User: The target is a putative N-acetyltransferase from Saccharomycetales.

Target sequence: MSIRKLTVEDFEPAVKCITACFESDQVDRYLSHCDGRTEAEARKLDEEIFGYIIYAHLMNGLVITIGDFEGIACWMPPGKNMDDWWTILRSGMWRLNFKFGAEGRARYFNEFLPLLNETKARVLGPERDQNSWYLVYLGTLPTARGKGYSRKLVEYVTAMADADFLYCYLESSAFENRAIYERFGFTYKDTIHLKREKEPIPLEIMVREPNPIIPERAQRKPVKADSPKLQVQHVEDMEEQPAMAPAAKI

Starting nanobody, numbered sequentially along the chain: QVQLVESGGGLVQAGGSLRLSCAASGFTSDDYSLNWFRRAPGKEREFVAAIRWKDGPPFYTDSVQGRFTISRDHAKNTVSLQMNSLRPEDTAVYYCAAMSYVRGGFQLYWGQGTRVTVSA

Here is the predicted structure of the unmutated complex.
Amino acid sequence: MSIRKLTVEDFEPAVKCITACFESDQVDRYLSHCDGRTEAEARKLDEEIFGYIIYAHLMNGLVITIGDFEGIACWMPPGKNMDDWWTILRSGMWRLNFKFGAEGRARYFNEFLPLLNETKARVLGPERDQNSWYLVYLGTLPTARGKGYSRKLVEYVTAMADADFLYCYLESSAFENRAIYERFGFTYKDTIHLKREKEPIPLEIMVREPNPIIPERAQRKPVKADSPKLQVQHVEDMEEQPAMAPAAKI
Amino acid sequence: QVQLVESGGGLVQAGGSLRLSCAASGFTSDDYSLNWFRRAPGKEREFVAAIRWKDGPPFYTDSVQGRFTISRDHAKNTVSLQMNSLRPEDTAVYYCAAMSYVRGGFQLYWGQGTRVTVSA
Repeated sequence: MSIRKLTVEDFEPAVKCITACFESDQVDRYLSHCDGRTEAEARKLDEEIFGYIIYAHLMNGLVITIGDFEGIACWMPPGKNMDDWWTILRSGMWRLNFKFGAEGRARYFNEFLPLLNETKARVLGPERDQNSWYLVYLGTLPTARGKGYSRKLVEYVTAMADADFLYCYLESSAFENRAIYERFGFTYKDTIHLKREKEPIPLEIMVREPNPIIPERAQRKPVKADSPKLQVQHVEDMEEQPAMAPAAKI
Repeated sequence: QVQLVESGGGLVQAGGSLRLSCAASGFTSDDYSLNWFRRAPGKEREFVAAIRWKDGPPFYTDSVQGRFTISRDHAKNTVSLQMNSLRPEDTAVYYCAAMSYVRGGFQLYWGQGTRVTVSA
């Protein structure tokens, strides 16, 4: 399966894919299941939040799919972010100010966004905070797991990061995914918590340092020569990745 | 404490002009934008125009492009919206809003609004 870069014309299927991948994600539930909302109302709000974030990445980031919306990743490139004021206005993200009640605004604007942004700056330092690849969403549909999709979606960008000597960063909402990210070259750095519910919700912080690319190797040997053998020989590389694995930044 | 006070609303006939003004104060830095939003009767608020306080170009929603001009005056601490070629669908309460970046996130601050009525 080859990776395809998405455009704004892919907005609707991208939102549907991400919504399906993150159906049971506890961070998304934390943001949407407050202010007295019913389950149906919270699910609708989840989809709207995903829409704003996807649109922001289609505008300023990199959104890639594999298997025609069987897997998806949202990356923010070096020097880009989704919270620049033009992007906030164009994506409709400013509408969250009115769609949340008091508790939702406190969780999203006063806790979640500041915590994520302050953590990234602390863990990477000021230069790398602005000059790194940020994996915001990574998901694979349950029906498409075990096909190596998460590895391909991550390695599509880590190959570019290595060539440019750039770090990669993520926050993971699912503890079981640490080992999977470690196989992609990420190292655990810290655990942070969302604390406005009785039981705090953990997010694991992981960073990938660049591996230098030897120009003649990168040019002479397409990875395809090893792809069939890699899929058969590396059970851990073909291990199914849960749809709730990805870093989330809303 | 951030304060935003709008003025300049009123009644005008279609094809006419109005100039809205927003006095802004209480910011601890110059890293913010000033915006005009509007709410027509029975509708939700919508974005109209924005400009960064320090520098940079203005931005407009499509329906007002070429008719409305947002500008800033650093000496008076004001942002203005010049509204030309007004149409009845421009009838709304117009809000000045500030978008400020705090601790890597953003916050929205709102004025009380000024009413604009465009008669046919």

Model: Every structure and change in binding described here is predicted, not measured.

User: Lysine in place of the binder's Arg103, with valine in place of Leu108, would impair recognition of the target. True?

Model: True, predicted recognition is impaired, so the starting design remains the parent. In CDR3, Leu108 rests against target Trp94 and Asn97, while Arg103 only grazes the target. The shorter valine may fit less well, but the variant has no reliable pose to show which mutation matters.

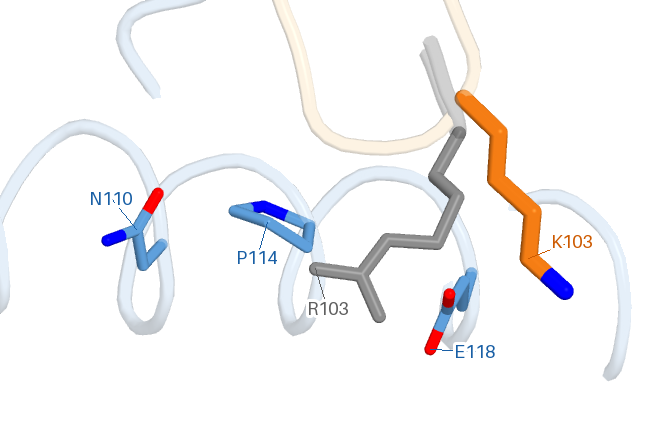
Lysine in place of Arg103 near target Asn110, Pro114 and Glu118, with the old side chain gray, the new orange and target residues blue. Only one of the repeated predictions is pictured each time, with dashes for its possible hydrogen bonds; the text goes by what most predictions agree on, which may be fewer bonds.

User: Say we put phenylalanine in place of Pro57 and tryptophan in place of Phe59. Gain, loss, or no real change?

Model: No real change is predicted, and the parent stays. In CDR2, position 57 remains peripheral, while 59 trades target Trp86 for Arg90. The binder shifts, gaining other contacts with target Trp86 and Trp94 but losing a hydrogen bond to Asn117, changes that may cancel.

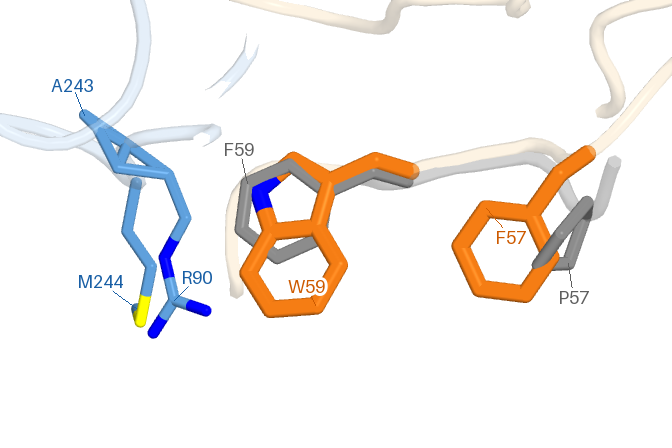
Phenylalanine in place of Pro57 and tryptophan in place of Phe59 near target Arg90, Ala243 and Met244, with the parent overlaid on the new pose.

User: What happens to affinity with aspartate in place of Gly104?

Model: Predicted affinity falls, so glycine stays. Its backbone, in CDR3, hydrogen-bonds to target Asn117. The variant cannot be placed reliably, but a charged side chain may crowd this spot or restrict the loop's shape.

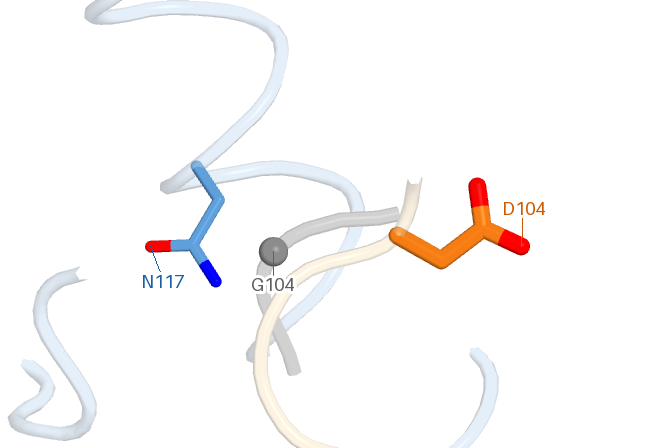
Aspartate in place of Gly104 near target Asn117.

User: Is binding preserved, improved, or reduced with leucine in place of Met99 and alanine in place of Ser100?

Model: Improved, in the prediction, and this variant becomes the parent. In CDR3, Met99 meets target Trp85, Ile88 and Leu89; leucine, also hydrophobic, keeps the first two. Neither residue at 100 makes steady contact, so the contacts leave the gain unexplained.

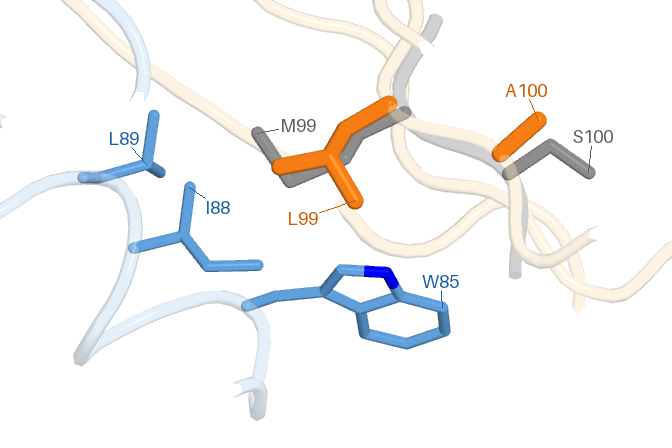
Leucine in place of Met99 and alanine in place of Ser100, with target Trp85, Ile88 and Leu89.

User: Which way does affinity move with serine in place of Arg52 and arginine in place of Gln107?

Model: Nowhere; computed affinity stays put, as does the parent. Either residue at CDR2 position 52 contacts target Trp85. In CDR3, Arg107 exchanges glutamine's hydrogen bond to target Asn110 for packing against Phe109 and a bond to its backbone. Binder Tyr101 also gains a bond to target Asp83, without net benefit.

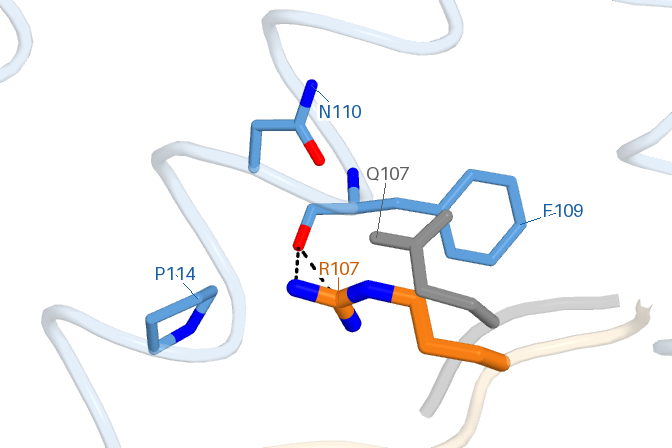
Arginine in place of Gln107 near target Phe109, Asn110 and Pro114.

User: State how tryptophan in place of Phe106 alters the interaction.

Model: The modelled interaction is enhanced, and the mutation is carried forward. This CDR3 residue keeps target Ile88, Phe109 and Leu113 and adds Asp83, Met93 and Trp94. The larger ring probably fills this mostly hydrophobic patch more completely.

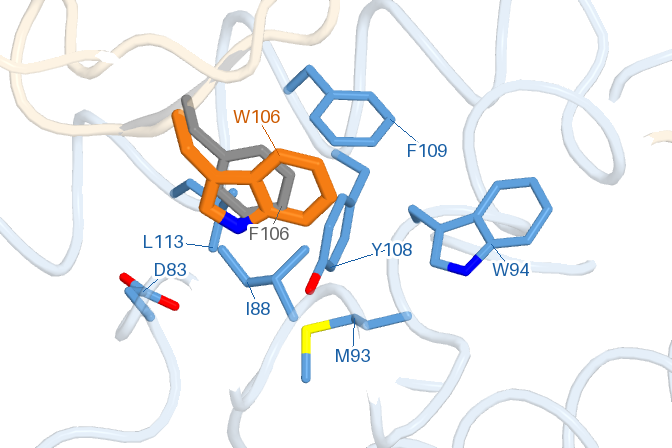
Tryptophan in place of Phe106 among target Ile88, Met93, Trp94, Phe109 and Leu113.

User: Phenylalanine in place of Tyr32, with methionine in place of Asn35, would impair recognition. True?

Model: Not true; predicted recognition stays steady, and neither is kept. Of these CDR1 residues, only Asn35 brushes the target, at Leu89, and neither replacement makes lasting contact. Elsewhere, binder Trp110 gains a hydrogen bond to target Asn97, while binder Tyr101 loses its packing against target Trp85.

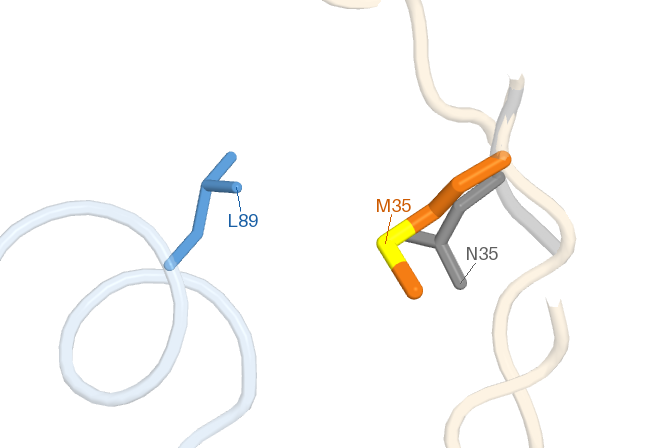
Methionine in place of Asn35 near target Leu89.

User: Say we put glycine in place of Arg103 and tyrosine in place of Gly105. Gain, loss, or no real change?

Model: A large predicted loss, so the parent stands. Both CDR3 positions originally skim the target. Tyrosine now lies against target Phe109, Leu113 and Pro114, but the binder shifts, and its Tyr101 loses hydrogen bonds to target Asp83 and Trp85. Bulk at 105 may displace the loop, though glycine at 103 could also loosen it.

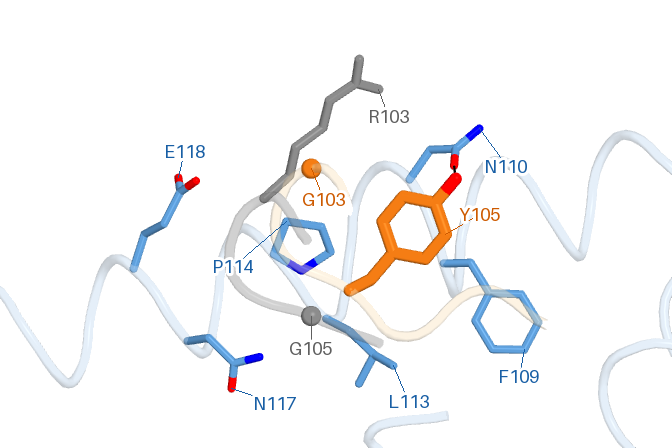
Glycine in place of Arg103 and tyrosine in place of Gly105 near target Phe109, Leu113 and Pro114.

User: What happens to affinity with aspartate in place of Leu99?

Model: Predicted affinity falls sharply, and leucine stays. No dependable pose emerges, but leucine sits against target Trp85 and Ile88, where burying a charge is probably costly.

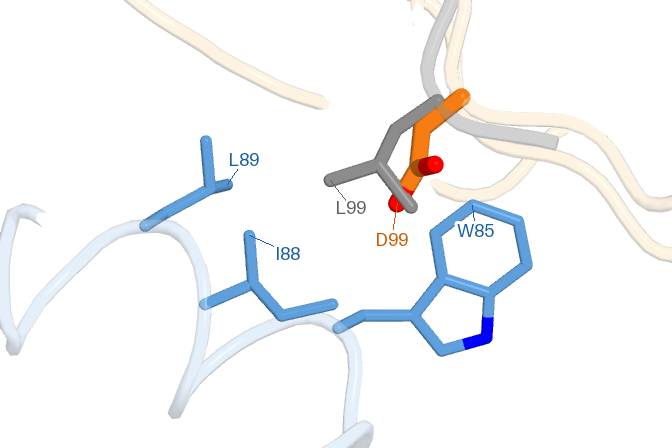
Aspartate in place of Leu99, overlaid on the parent's pose, near target Trp85, Ile88 and Leu89.

User: Is binding preserved, improved, or reduced with leucine in place of Tyr101 and alanine in place of Leu108?

Model: Preserved, as modelled, and the parent is unchanged. Leucine at CDR3 position 101 touches target Asp83 and Asp84 but lacks tyrosine's hydrogen bonds, while alanine scarcely reaches target Asn97. New packing between binder Trp110 and target Trp94 may compensate.

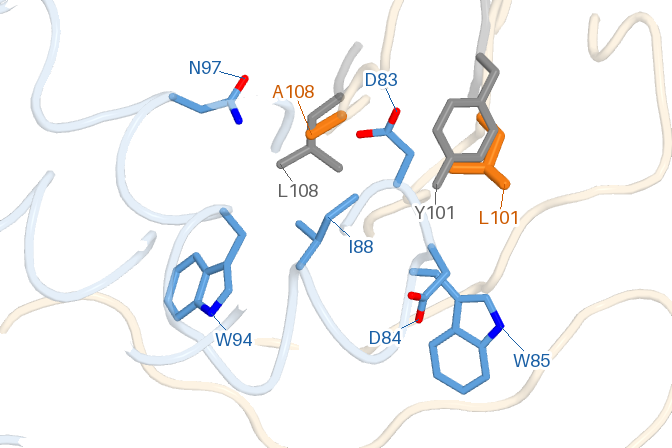
Leucine in place of Tyr101 and alanine in place of Leu108 near target Asp83, Asp84, Trp85 and Asn97.

User: Which way does affinity move with phenylalanine in place of Ser29 and serine in place of Tyr101?

Model: Steeply upward, by prediction, making this the parent. Position 29, in CDR1, has no steady contact either way. Serine keeps the hydrogen bond to target Asp83's backbone but releases Trp85. Binder Trp106 trades target Leu113 for Tyr108, and binder Leu108 reaches target Phe98. A smaller residue at 101 may let CDR3 settle better, though neither mutation is tested alone.

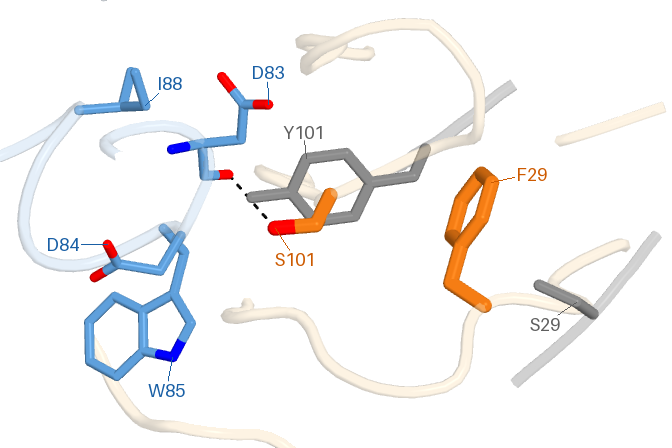
Serine in place of Tyr101 and phenylalanine in place of Ser29, with target Asp83, Asp84, Trp85 and Ile88.

User: State how serine in place of Ala100 alters the interaction.

Model: The computed interaction is diminished, so alanine stays. Neither residue steadily touches the target, yet binder Leu108 loses target Phe98. This lone reversal suggests that alanine helps indirectly, perhaps by shaping CDR3.

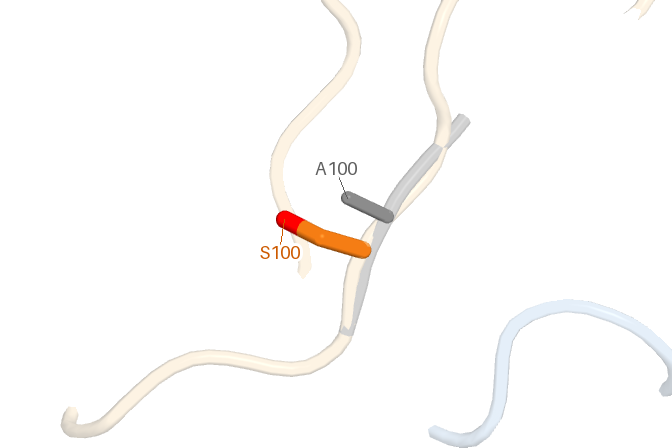
Serine in place of Ala100, with no target residue close enough to show.

User: Methionine in place of Leu34, with arginine in place of Gln107, would impair recognition. True?

Model: Not true; predicted recognition improves, and both join the parent. Position 34, in CDR1, makes no steady contact. Where glutamine grazes target Phe109, arginine lies against it and hydrogen-bonds to its backbone, although binder Gly104 loses its bond to target Asn117. Arginine makes the same contacts in the earlier, neutral variant with Ser52, so the gain may depend on Met34 or the surrounding sequence.

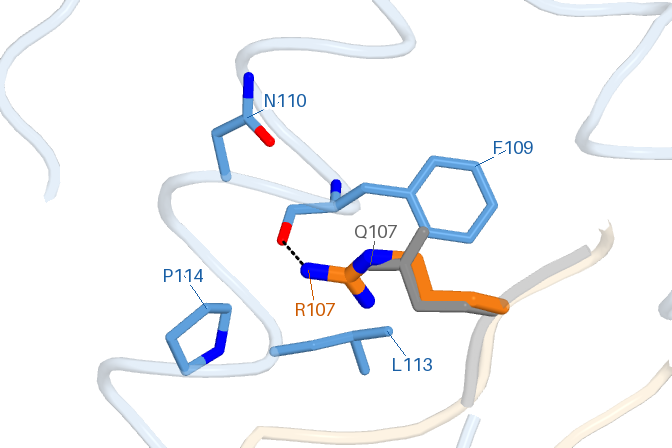
Arginine in place of Gln107 near target Phe109, Asn110, Leu113 and Pro114.

User: Say we put tyrosine in place of Ser101 and threonine in place of Arg107. Gain, loss, or no real change?

Model: A large loss is predicted, and neither is kept. Tyrosine regains target Trp85, but threonine loses Phe109, and neighboring binder residues release target Tyr108 and Phe98. These aromatic contacts seem to outweigh the gains, which include a salt bridge from binder Glu44 to target Arg95.

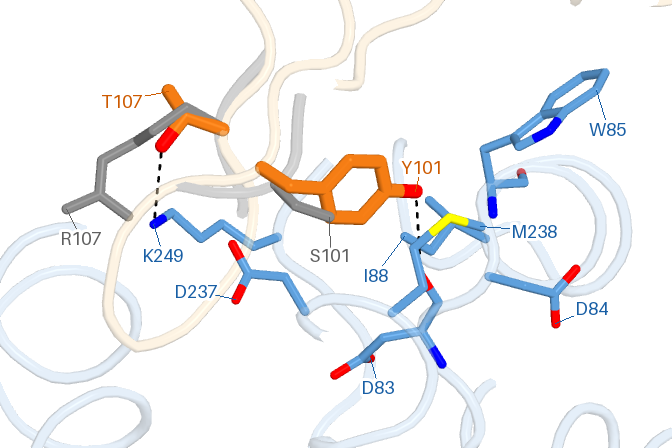
Tyrosine in place of Ser101 and threonine in place of Arg107, with target Asp83, Trp85 and Ile88 and the parent overlaid on the new pose.

User: What happens to affinity with proline in place of Gly105 and methionine in place of Trp106?

Model: Expected affinity falls greatly, so the parent stays. Proline meets target Pro114, but methionine misses Met93 and Tyr108, which tryptophan reaches. Binder Arg107 and Leu108 also lose target Phe109 and Asn97, respectively, though binder Arg103 gains a salt bridge to target Asp129. Both the missing ring and a stiffer backbone could contribute.

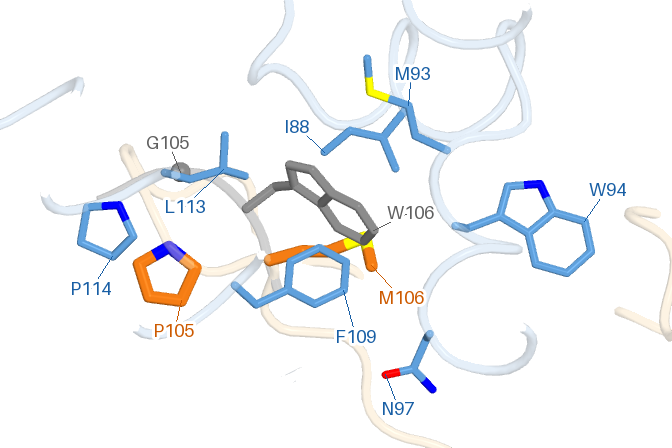
Proline in place of Gly105 and methionine in place of Trp106 near target Ile88, Met93, Trp94, Phe109 and Pro114.

User: Which design is best overall, and what does this target want?

Model: The best carries Phe29, Met34, Leu99, Ala100, Ser101, Trp106 and Arg107. It is predicted to bind far better than the start, with a confidently modelled interface.

Final sequence: QVQLVESGGGLVQAGGSLRLSCAASGFTFDDYSMNWFRRAPGKEREFVAAIRWKDGPPFYTDSVQGRFTISRDHAKNTVSLQMNSLRPEDTAVYYCAALASVRGGWRLYWGQGTRVTVSA

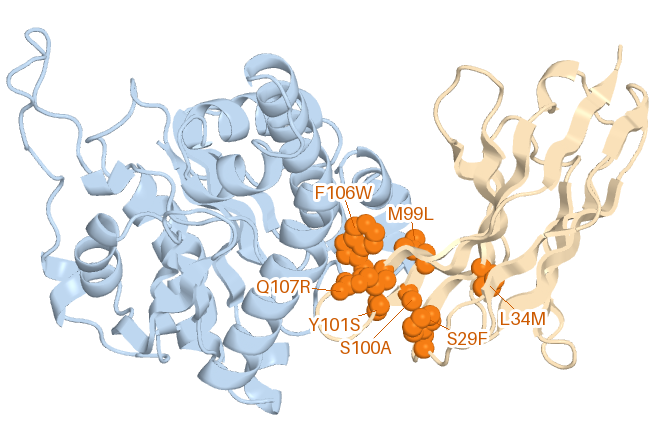
The final complex, with the target pale blue, the binder pale orange and side chains that differ from the start as orange spheres.

The predictions favor hydrophobic coverage of the target's helices. In CDR3, that means a large aromatic at 106 against target Ile88, Met93, Trp94, Tyr108 and Phe109, and leucine at 99 against target Trp85, Ile88 and Leu89. Binder Ser33, Arg52 and Phe59 also meet target Trp85, while framework Phe37 and Phe47 cover target Leu89, and binder Arg45, Leu108 and Trp110 cover target Phe98.

They also favor alanine at 100 and, alongside their partner mutations, serine at 101 and arginine at 107, both hydrogen-bonding to the target's backbone. They disfavor aspartate at 99 or 104, and both paired changes that replace Gly105. Added contacts, even salt bridges, appear to be a poor trade when CDR3 loses its existing hold.